Client: What chemical problem does this site pose? The target is the bacterial ferredoxin subunit of 3-phenylpropionate/trans-cinnamate dioxygenase, and the binder is a 92-residue minibinder.

Target sequence: MTTAGEYIEIANVNDVRSGEFKVFDVNGESIILINLDGEFFAYKNQCSHMELELSDAEIEGEILICPWHGAQFNIRTGDVVRLPASEPLEKYEVKVEGDKIFIKI

Starting binder: GREEAEREKEELIRFLEERGYTEILRILLKYADDIVEAAAEGRKREVLRLNRKLSYEVVDEALATLPEEESYEVFDEMLAFIKAVGRLALSQ

The predicted pose of the binder on its target:
């Protein structure tokens, strides 16, 4: 049975340093996992509307900056902070149990 | 490929000309050919650098001079161009 609507283990808490992100392939889906001060946030590895990767994104504080057009997104919510993006990033729910990180696809 | 990027560039130029967005057009023309050339040569980092300059200058100009709704239309057209050059750069 596929895990659609269920949590899937993607990483260990030590896999992503605070203030950094890494990209994971989970069931054919490219996911960016961000660590902000020990809290983890997961998004589709695609800038909104663009179908282009966030792999070269920059993090400044709690802001993720799209490499392609410089739009800025709040890492905690995925919401747009700076144009020209008009839609938020596609967020996945994250659950940490012990030292393992799960996301709900 | 390059044909898509050139087509999107020309469509964006026409969009801006038809609406009289002269300063935004000047900003586009400052960067657009260099962006397409860099993308066609697979120079991804240069494409990203130039796209950011274009994007921020267009956003700042549009917000300063256009109603919000018209600004969003400009952004949508600009993003179509940026998407096409990104695809071109990544295909090299």
């Amino acid at each position: 049975m596929t895990t659609a609507g269920e949590y899937i283990e993607i990483a260990n808490v030590n896999d992503v340093r605070s203030g950094e992100f890494k990209v994971f392939d989970v069931n054919g889906e490219s996911i960016i996992l961000i660590n902000l001060d020990g809290e983890f946030f997961a998004y589709k590895n695609q800038c909104s509307h663009m179908e282009l990767e966030l792999s070269d994104a920059e993090i400044e504080g709690e802001i993720l900056i799209c490499p392609w057009h410089g739009a800025q997104f709040n890492i905690r919510t995925g919401d747009v902070v700076r144009l020209p993006a008009s839609e938020p990033l596609e967020k996945y729910e994250v659950k940490v149990e012990g030292d393992k990180i799960f996301i709900k696809i | 490929g390059r044909e898509e990027a050139e087509r999107e560039k020309e469509e964006l130029i026409r969009f801006l000309e038809e609406r009289g967005y002269t300063e935004i057009l000047r900003i586009l023309l400052k960067y657009a050919d260099d962006i397409v050339e860099a993308a066609a040569e697979g120079r991804k980092r240069e494409v990203l650098r130039l796209n950011r300059k274009l994007s921020y200058e267009v956003v700042d100009e549009a917000l300063a001079t256009l109603p919000e709704e018209e600004s969003y239309e400009v952004f949508d057209e600009m993003l179509a161009f940026i998407k096409a050059v990104g695809r071109l750069a990544l295909s090299q």

Consultant: The site is mostly loops, where exposed nonpolar side chains sit among histidines, acids and backbone groups. A binder has to cover the greasy parts without burying polar atoms unpartnered, and this one approaches with helices 3 and 4. Every structure and binding effect here is computed by a prediction model, and none is measured.

Client: The first step mutates the binder from L to E at position 63 and L to E at position 79. The leucines lie against the target's L83 and its M50, H69 and P84, respectively. What happens?

Consultant: The predicted effect is positive, and this becomes the incumbent, the design to beat. E63 still touches target L83, while E79 keeps M50 and H69 and hydrogen-bonds to the latter. Giving that histidine a polar partner may help, though this step cannot divide the credit.

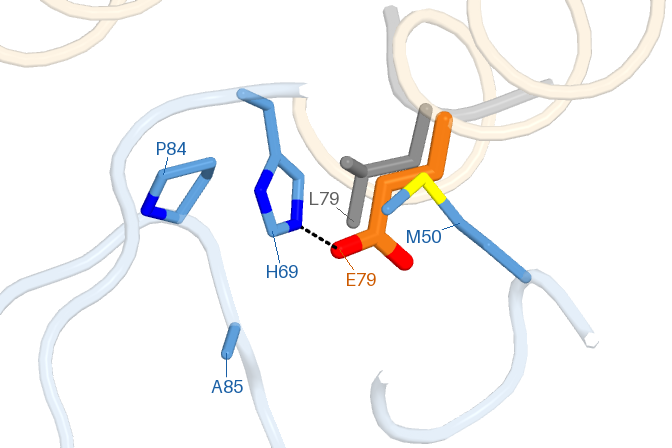
Binder L to E at position 79 beside target M50, H69, P84 and A85, with the old side chain gray, the new one orange and target residues blue. Here and below, any dashes link polar atoms that lie close in one sampled model; a bond that most other predictions lack is treated as absent in the text.

Client: What about Y to K at position 72, where the helix 4 tyrosine rests on the target's L83?

Consultant: The prediction is essentially unchanged, so the incumbent stays. The lysine only grazes target S86. The ring's contact seems dispensable, perhaps because the binder's V59 and F75 also cover that leucine.

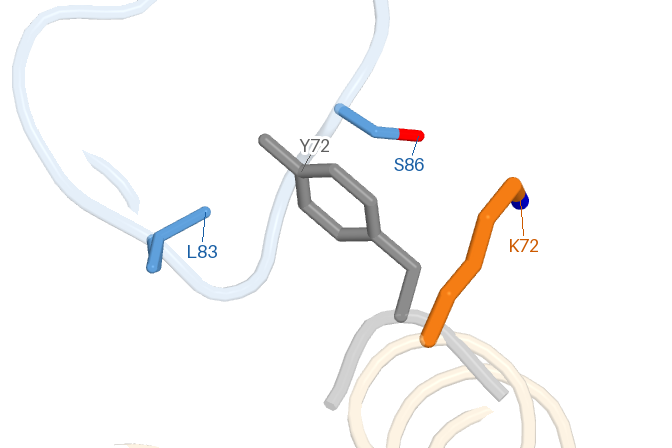
Binder Y to K at position 72, with target L83 and S86.

Client: Take E to Q at position 63 with M to F at position 78. The old residues touch the target's L83 and P84, respectively.

Consultant: That pair is inferior by the score and is dropped. Q63 keeps its contact, but F78 finds no steady partner, and binder S55 loses its hydrogen bond to the backbone of target H69. A rigid ring may fit less readily than methionine, but either mutation could be responsible.

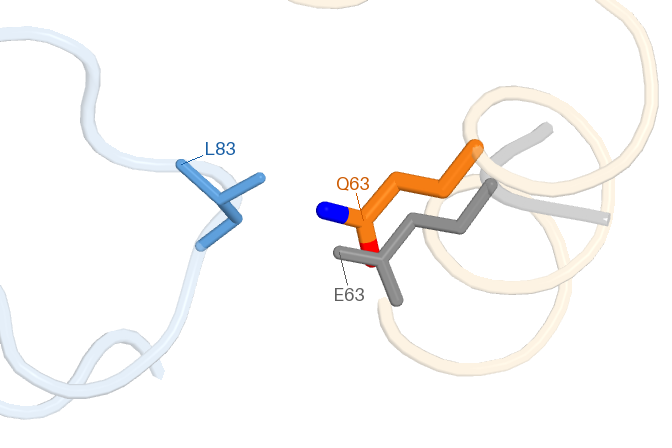
Binder E to Q at position 63, with target L83.

Client: And L to Q at position 48? This helix 3 leucine sits against the target's P67 and W68.

Consultant: It is predicted to bind better and becomes the incumbent. Glutamine keeps both contacts and adds a hydrogen bond to target D56, while binder R52 settles against target P67 and H69. The likely advantage is a side chain whose stem covers the rings while its amide reaches the acid.

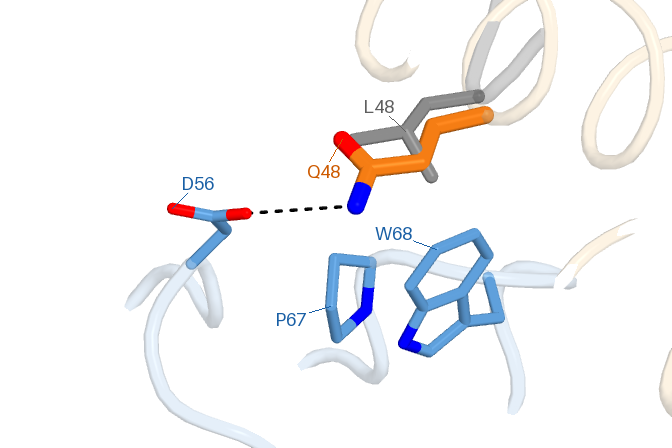
Binder L to Q at position 48, with target D56, P67 and W68.

Client: How about A to S at position 32 with N to G at position 51? The alanine, in helix 2, has no steady target contact, and the asparagine hydrogen-bonds to the backbone of target W68.

Consultant: A predicted gain, and both are carried forward. S32 stays off the target, and G51 only brushes its W68 and H69. However, binder R52 forms a backbone-to-backbone hydrogen bond with W68, binder V47 meets the same residue, and binder R45 pairs with target D56, although R52 loses its salt bridge to target E58. Removing a side chain may let helix 3 sit closer, but neither mutation is tested alone.

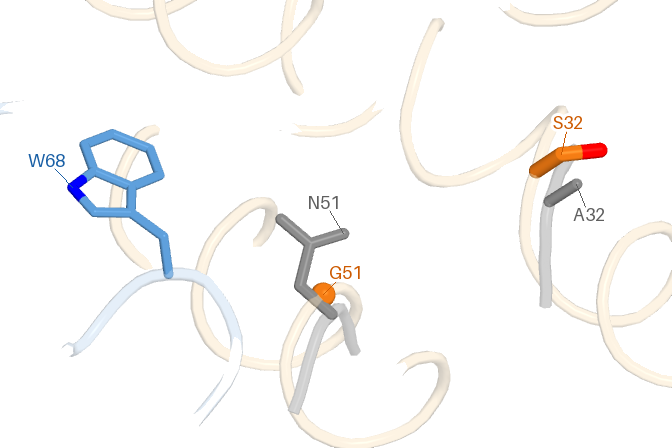
Binder N to G at position 51 and A to S at position 32, with target W68.

Client: Suppose we go from E to Y at position 79, where glutamate touches the target's M50 and hydrogen-bonds to its H69.

Consultant: The predicted loss is large, so glutamate stays. Tyrosine touches target H49, M50, H69 and P84 and hydrogen-bonds to the backbone of P84 and A85. Yet the bond to H69 disappears, as does binder I82's contact with that histidine. The wider reach apparently cannot replace that particular interaction.

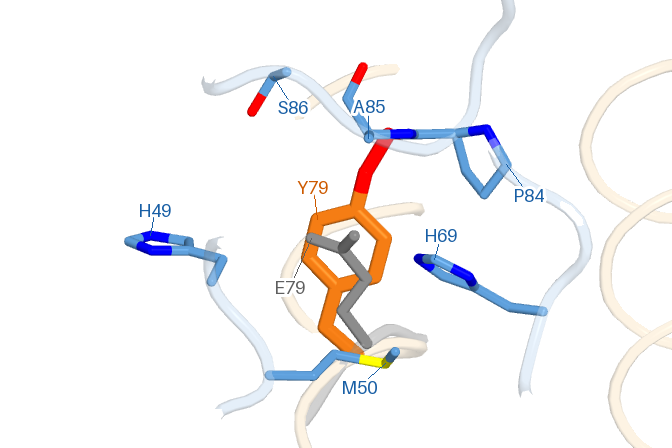
Binder E to Y at position 79, with target H49, M50, H69, P84, A85 and S86.

Client: What of K to T at position 83? The helix 4 lysine lies on target M50 and forms a salt bridge with target E51.

Consultant: The predicted effect is neutral, and the incumbent stands. Threonine makes only glancing contact with target M50, E51 and L52. The salt bridge therefore seems to contribute little, as is common for charge pairs near solvent.

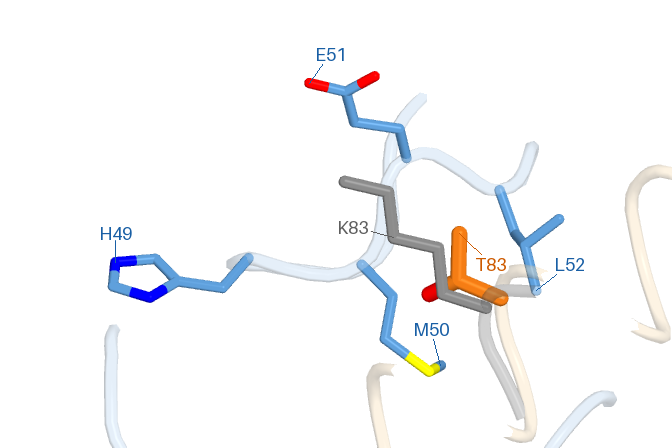
Binder K to T at position 83, with target H49, M50, E51 and L52.

Client: Consider S to L at position 55. This helix 3 serine nestles against target H69 and hydrogen-bonds to its backbone.

Consultant: Leucine is predicted to destabilize the complex and is not kept. It touches target H69 and P84 but has no hydroxyl to make the bond. Binder R52 also loses its backbone bond to target W68, and binder E63 and M78 lose their contacts, suggesting that the extra bulk pushes the helices off the surface.

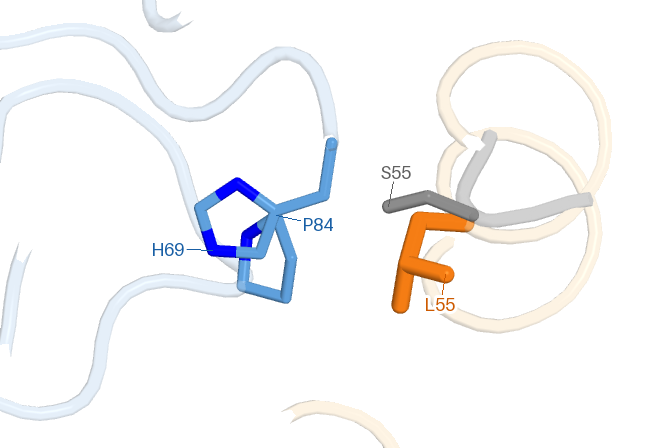
Binder S to L at position 55, with target H69 and P84.

Client: What if that serine, bonded to target H69, goes from S to K at position 55, together with E to L at position 63, which touches target L83?

Consultant: The pair is far inferior by the score and is discarded. No reliable binding arrangement emerges, so there are no new contacts to interpret. Leucine at 63 is compatible with the starting complex, which casts suspicion on a long, charged lysine in the serine's small space, though that is an inference.

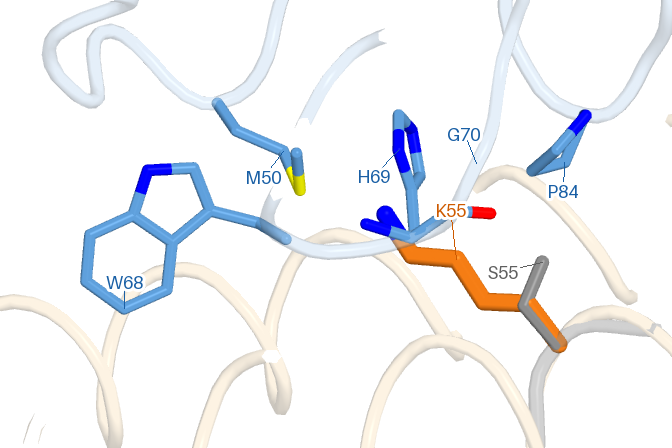
Binder S to K at position 55, with the variant laid onto the earlier design's pose beside target M50, W68, H69, G70 and P84.

Client: Now Y to F at position 56 and V to F at position 59. The tyrosine covers the target's G70 and R82, and the valine its L83 and P84.

Consultant: This variant is predicted to bind worse, so neither is kept. F56 retains only G70 and F59 only L83. Binder E79 gains a hydrogen bond to target S86, but binder S55 loses its bond to target H69. One or both rings may disturb how helix 3 is seated.

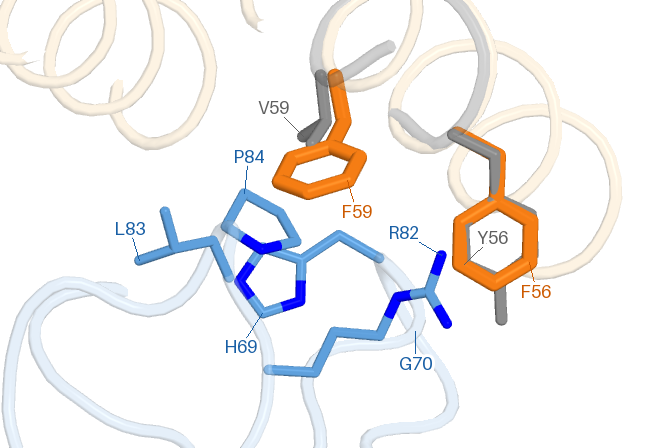
Binder Y to F at position 56 and V to F at position 59, with target H69, G70, R82, L83 and P84.

Client: And Q to L at position 48, where glutamine touches the target's P67 and W68 and bonds to its D56?

Consultant: The predicted effect is negative, and glutamine remains. Leucine still covers both rings but cannot bond to D56. Binder R45 loses its salt bridge to that acid, and binder R52 releases target P67. Both directions of this swap thus favor the amide, probably for the polar network it supports.

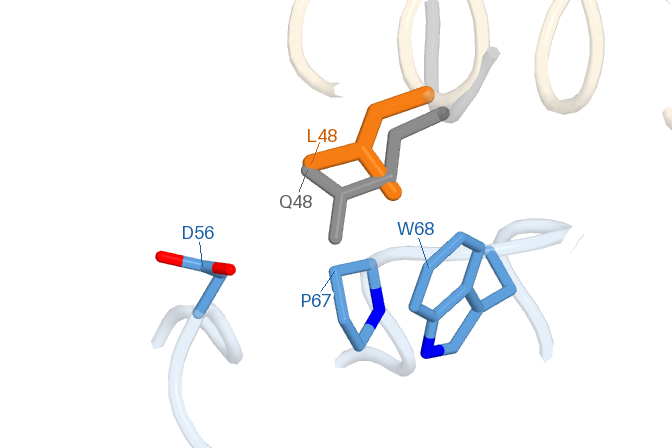
Binder Q to L at position 48, with target D56, P67 and W68.

Client: How does E to D at position 79 fare, given the glutamate's contact with target M50 and bond to target H69?

Consultant: It gives a predicted loss and is set aside. Aspartate touches target H49 and M50 but no longer engages H69. It has the same charge and is one methylene shorter, so reach appears to matter.

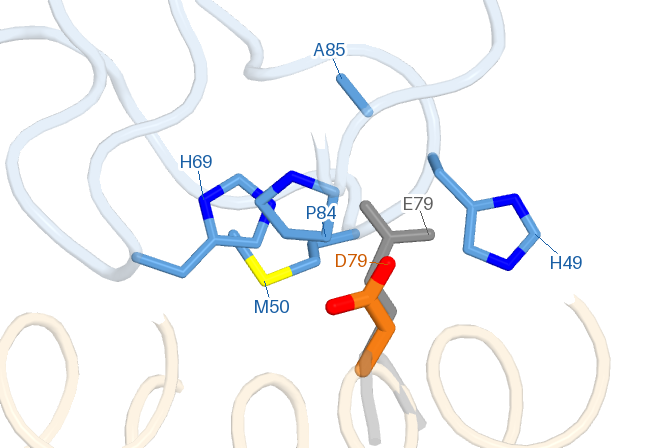
Binder E to D at position 79, with target H49, M50, H69, P84 and A85.

Client: Take E to A at position 79 with K to R at position 83. Both old residues touch target M50, with the glutamate bonded to target H69 and the lysine paired with target E51.

Consultant: These are predicted to destabilize the complex severely and are not adopted. A79 touches target P84 and makes a backbone hydrogen bond to H49, while R83 lies on target H49 and M50. Both original polar links vanish, and helix 3 contacts shift. Since threonine is tolerated at 83, losing the glutamate is the likelier cause, though arginine may contribute.

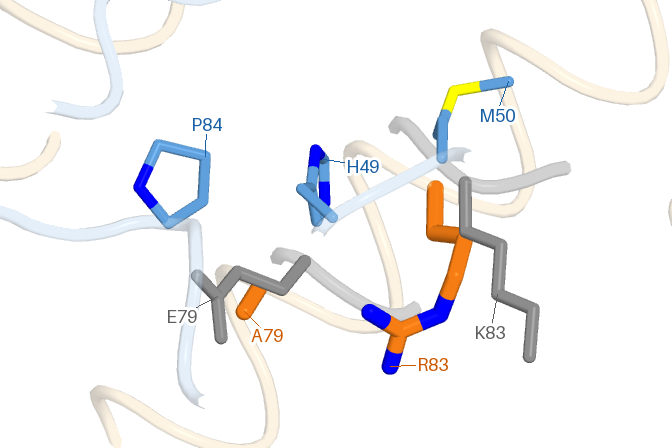
Binder E to A at position 79 and K to R at position 83, with the old binder laid onto the new pose beside target H49, M50 and P84.

Client: What about K to Y at position 83, again replacing the lysine that meets the target's M50 and E51?

Consultant: Tyrosine is inferior by the score, so lysine stays. The ring lies against target M50, E51 and L52, the salt bridge goes, and binder L90 leaves target E53. Threonine incurs those same losses without a penalty, so they do not explain this result. The ring's bulk might.

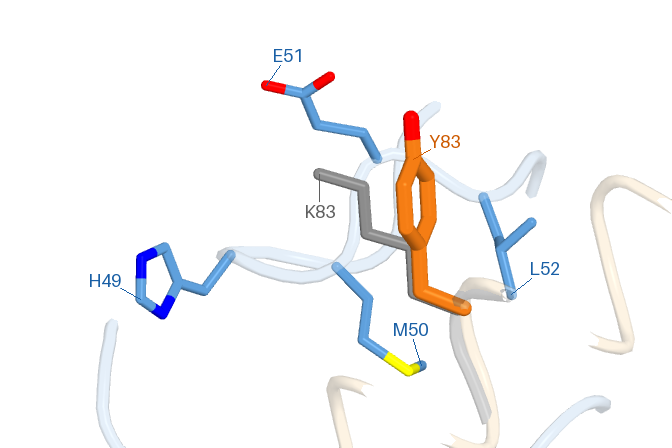
Binder K to Y at position 83, with target H49, M50, E51 and L52.

Client: Consider I to W at position 82 with G to Y at position 86, both in helix 4. The isoleucine sits on the target's M50 and H69, and the glycine just skims its L52 and W68.

Consultant: The predicted effect is strongly negative, and the incumbent holds. The model cannot place this binder with confidence. Two large aromatics probably overfill a close-fitting surface, but their separate effects are unknown.

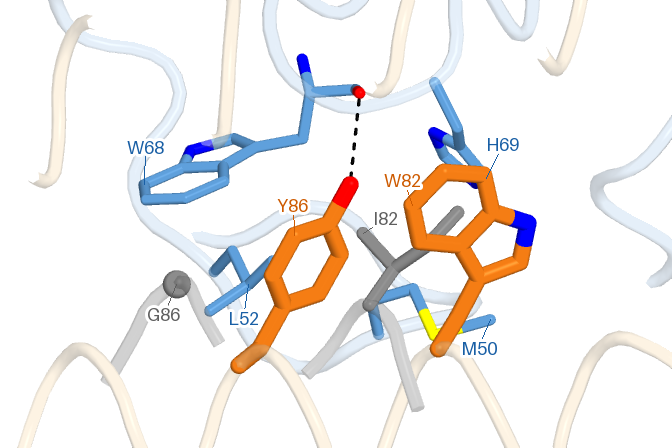
Binder I to W at position 82 and G to Y at position 86, with target M50, L52, W68 and H69.

Client: And Y to D at position 56 with K to I at position 83? The tyrosine lies on the target's G70 and R82, and the lysine engages its M50 and E51.

Consultant: That combination is predicted to bind worse and is dropped. The binder's new D56 forms a salt bridge with target R82 but leaves G70, while its I83 keeps only target M50. A charge pair may be poor compensation for the ring's coverage, though the isoleucine could share the blame.

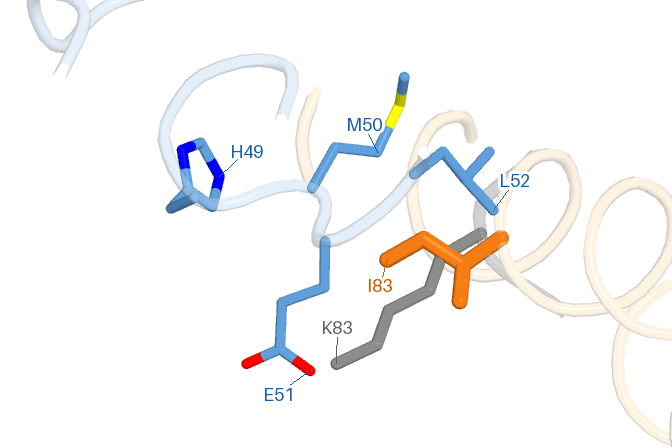
Binder K to I at position 83, with target H49, M50, E51 and L52.

Client: What happens with E to F at position 79, replacing the glutamate that touches target M50 and bonds to target H69?

Consultant: There is a predicted loss, and glutamate is retained. Phenylalanine contacts target H49, H69 and P84 without a hydrogen bond, and binder I82 comes off H69. Every substitute for this glutamate lacks the bond to H69, which suggests that the bond matters more than nonpolar coverage.

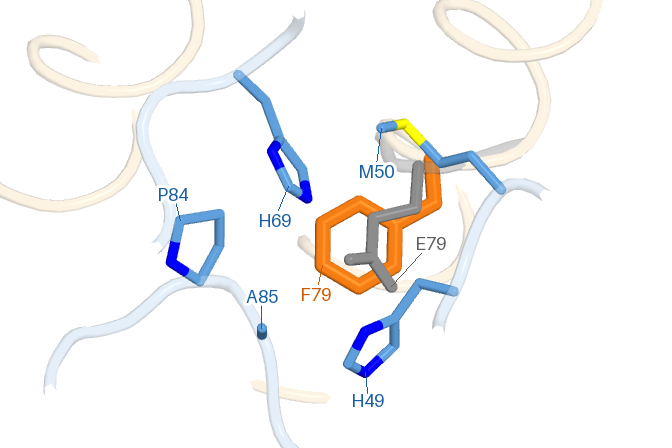
Binder E to F at position 79, with target H49, M50, H69, P84 and A85.

Client: How about G to S at position 51, where glycine only brushes the target's W68 and H69?

Consultant: The two are level by the score, so glycine stays. Serine touches the same residues just as lightly, and binder I82 loses contact with target H69 at no evident cost. There seems to be room for a small side chain.

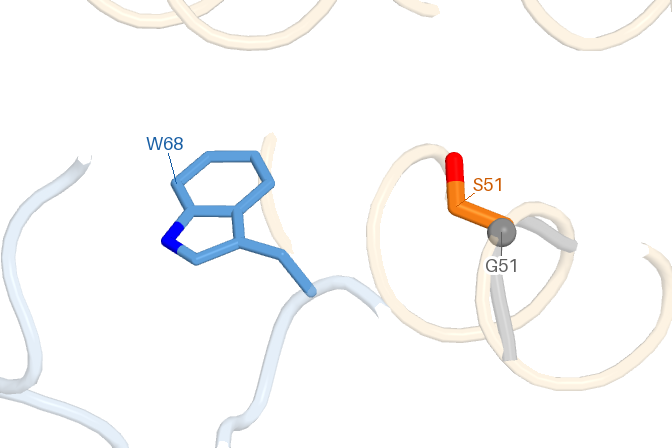
Binder G to S at position 51, with target W68.

Client: And L to A at position 90? This leucine, near the end of helix 4, rests on the target's E53 and W68.

Consultant: Alanine is predicted to destabilize the complex and is not kept. It makes no steady target contact, and a new salt bridge between binder K44 and target E53 does not compensate. The leucine's length is probably needed to cover the tryptophan.

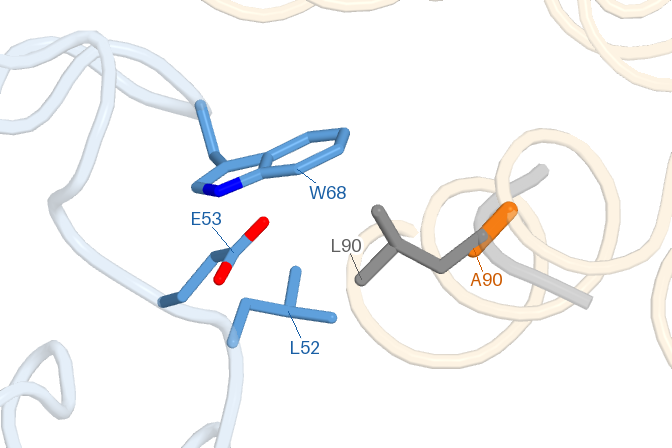
Binder L to A at position 90, with target L52, E53 and W68.

Client: Which design comes out best overall?

Consultant: It is the incumbent from the fifth step, carrying S32, Q48, G51, E63 and E79. It is predicted to bind far better than the start, and its modelled interface is confident.

Final binder: GREEAEREKEELIRFLEERGYTEILRILLKYSDDIVEAAAEGRKREVQRLGRKLSYEVVDEAEATLPEEESYEVFDEMEAFIKAVGRLALSQ

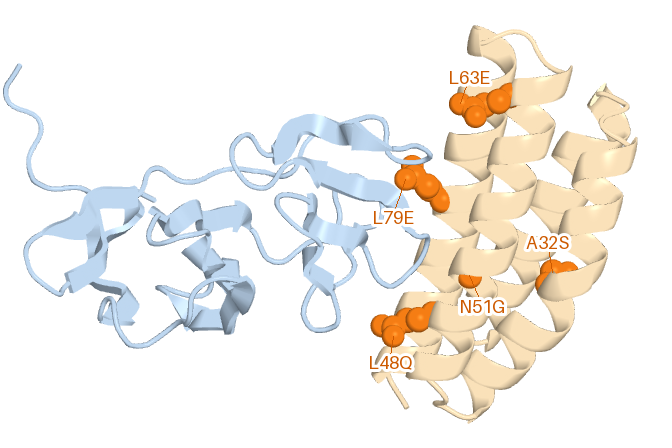
The whole final complex, with the target pale blue, the binder pale orange and side chains that differ from the start as orange spheres.

Client: So what does this target want from a binder?

Consultant: The predictions favor well-placed polar partners amid close nonpolar packing. Target H69 is best served by glutamate at binder position 79 and a small serine at 55 bonding to its backbone. Around target D56, P67 and W68, they favor glutamine at 48, accompanied by binder K44, R45 and R52, with glycine or serine at 51 and leucine at 90 covering the tryptophan.

Binder Y56, V59, M78 and I82 supply packing across target G70, R82, L83, P84 and M50 and seem worth keeping, although they are only changed in pairs. The tyrosine at binder position 72 and the salt bridge from 83 look optional. The predictions argue against shortening the acid at 79, putting aromatics at 79 or 83, enlarging 55, or crowding 82 and 86 together.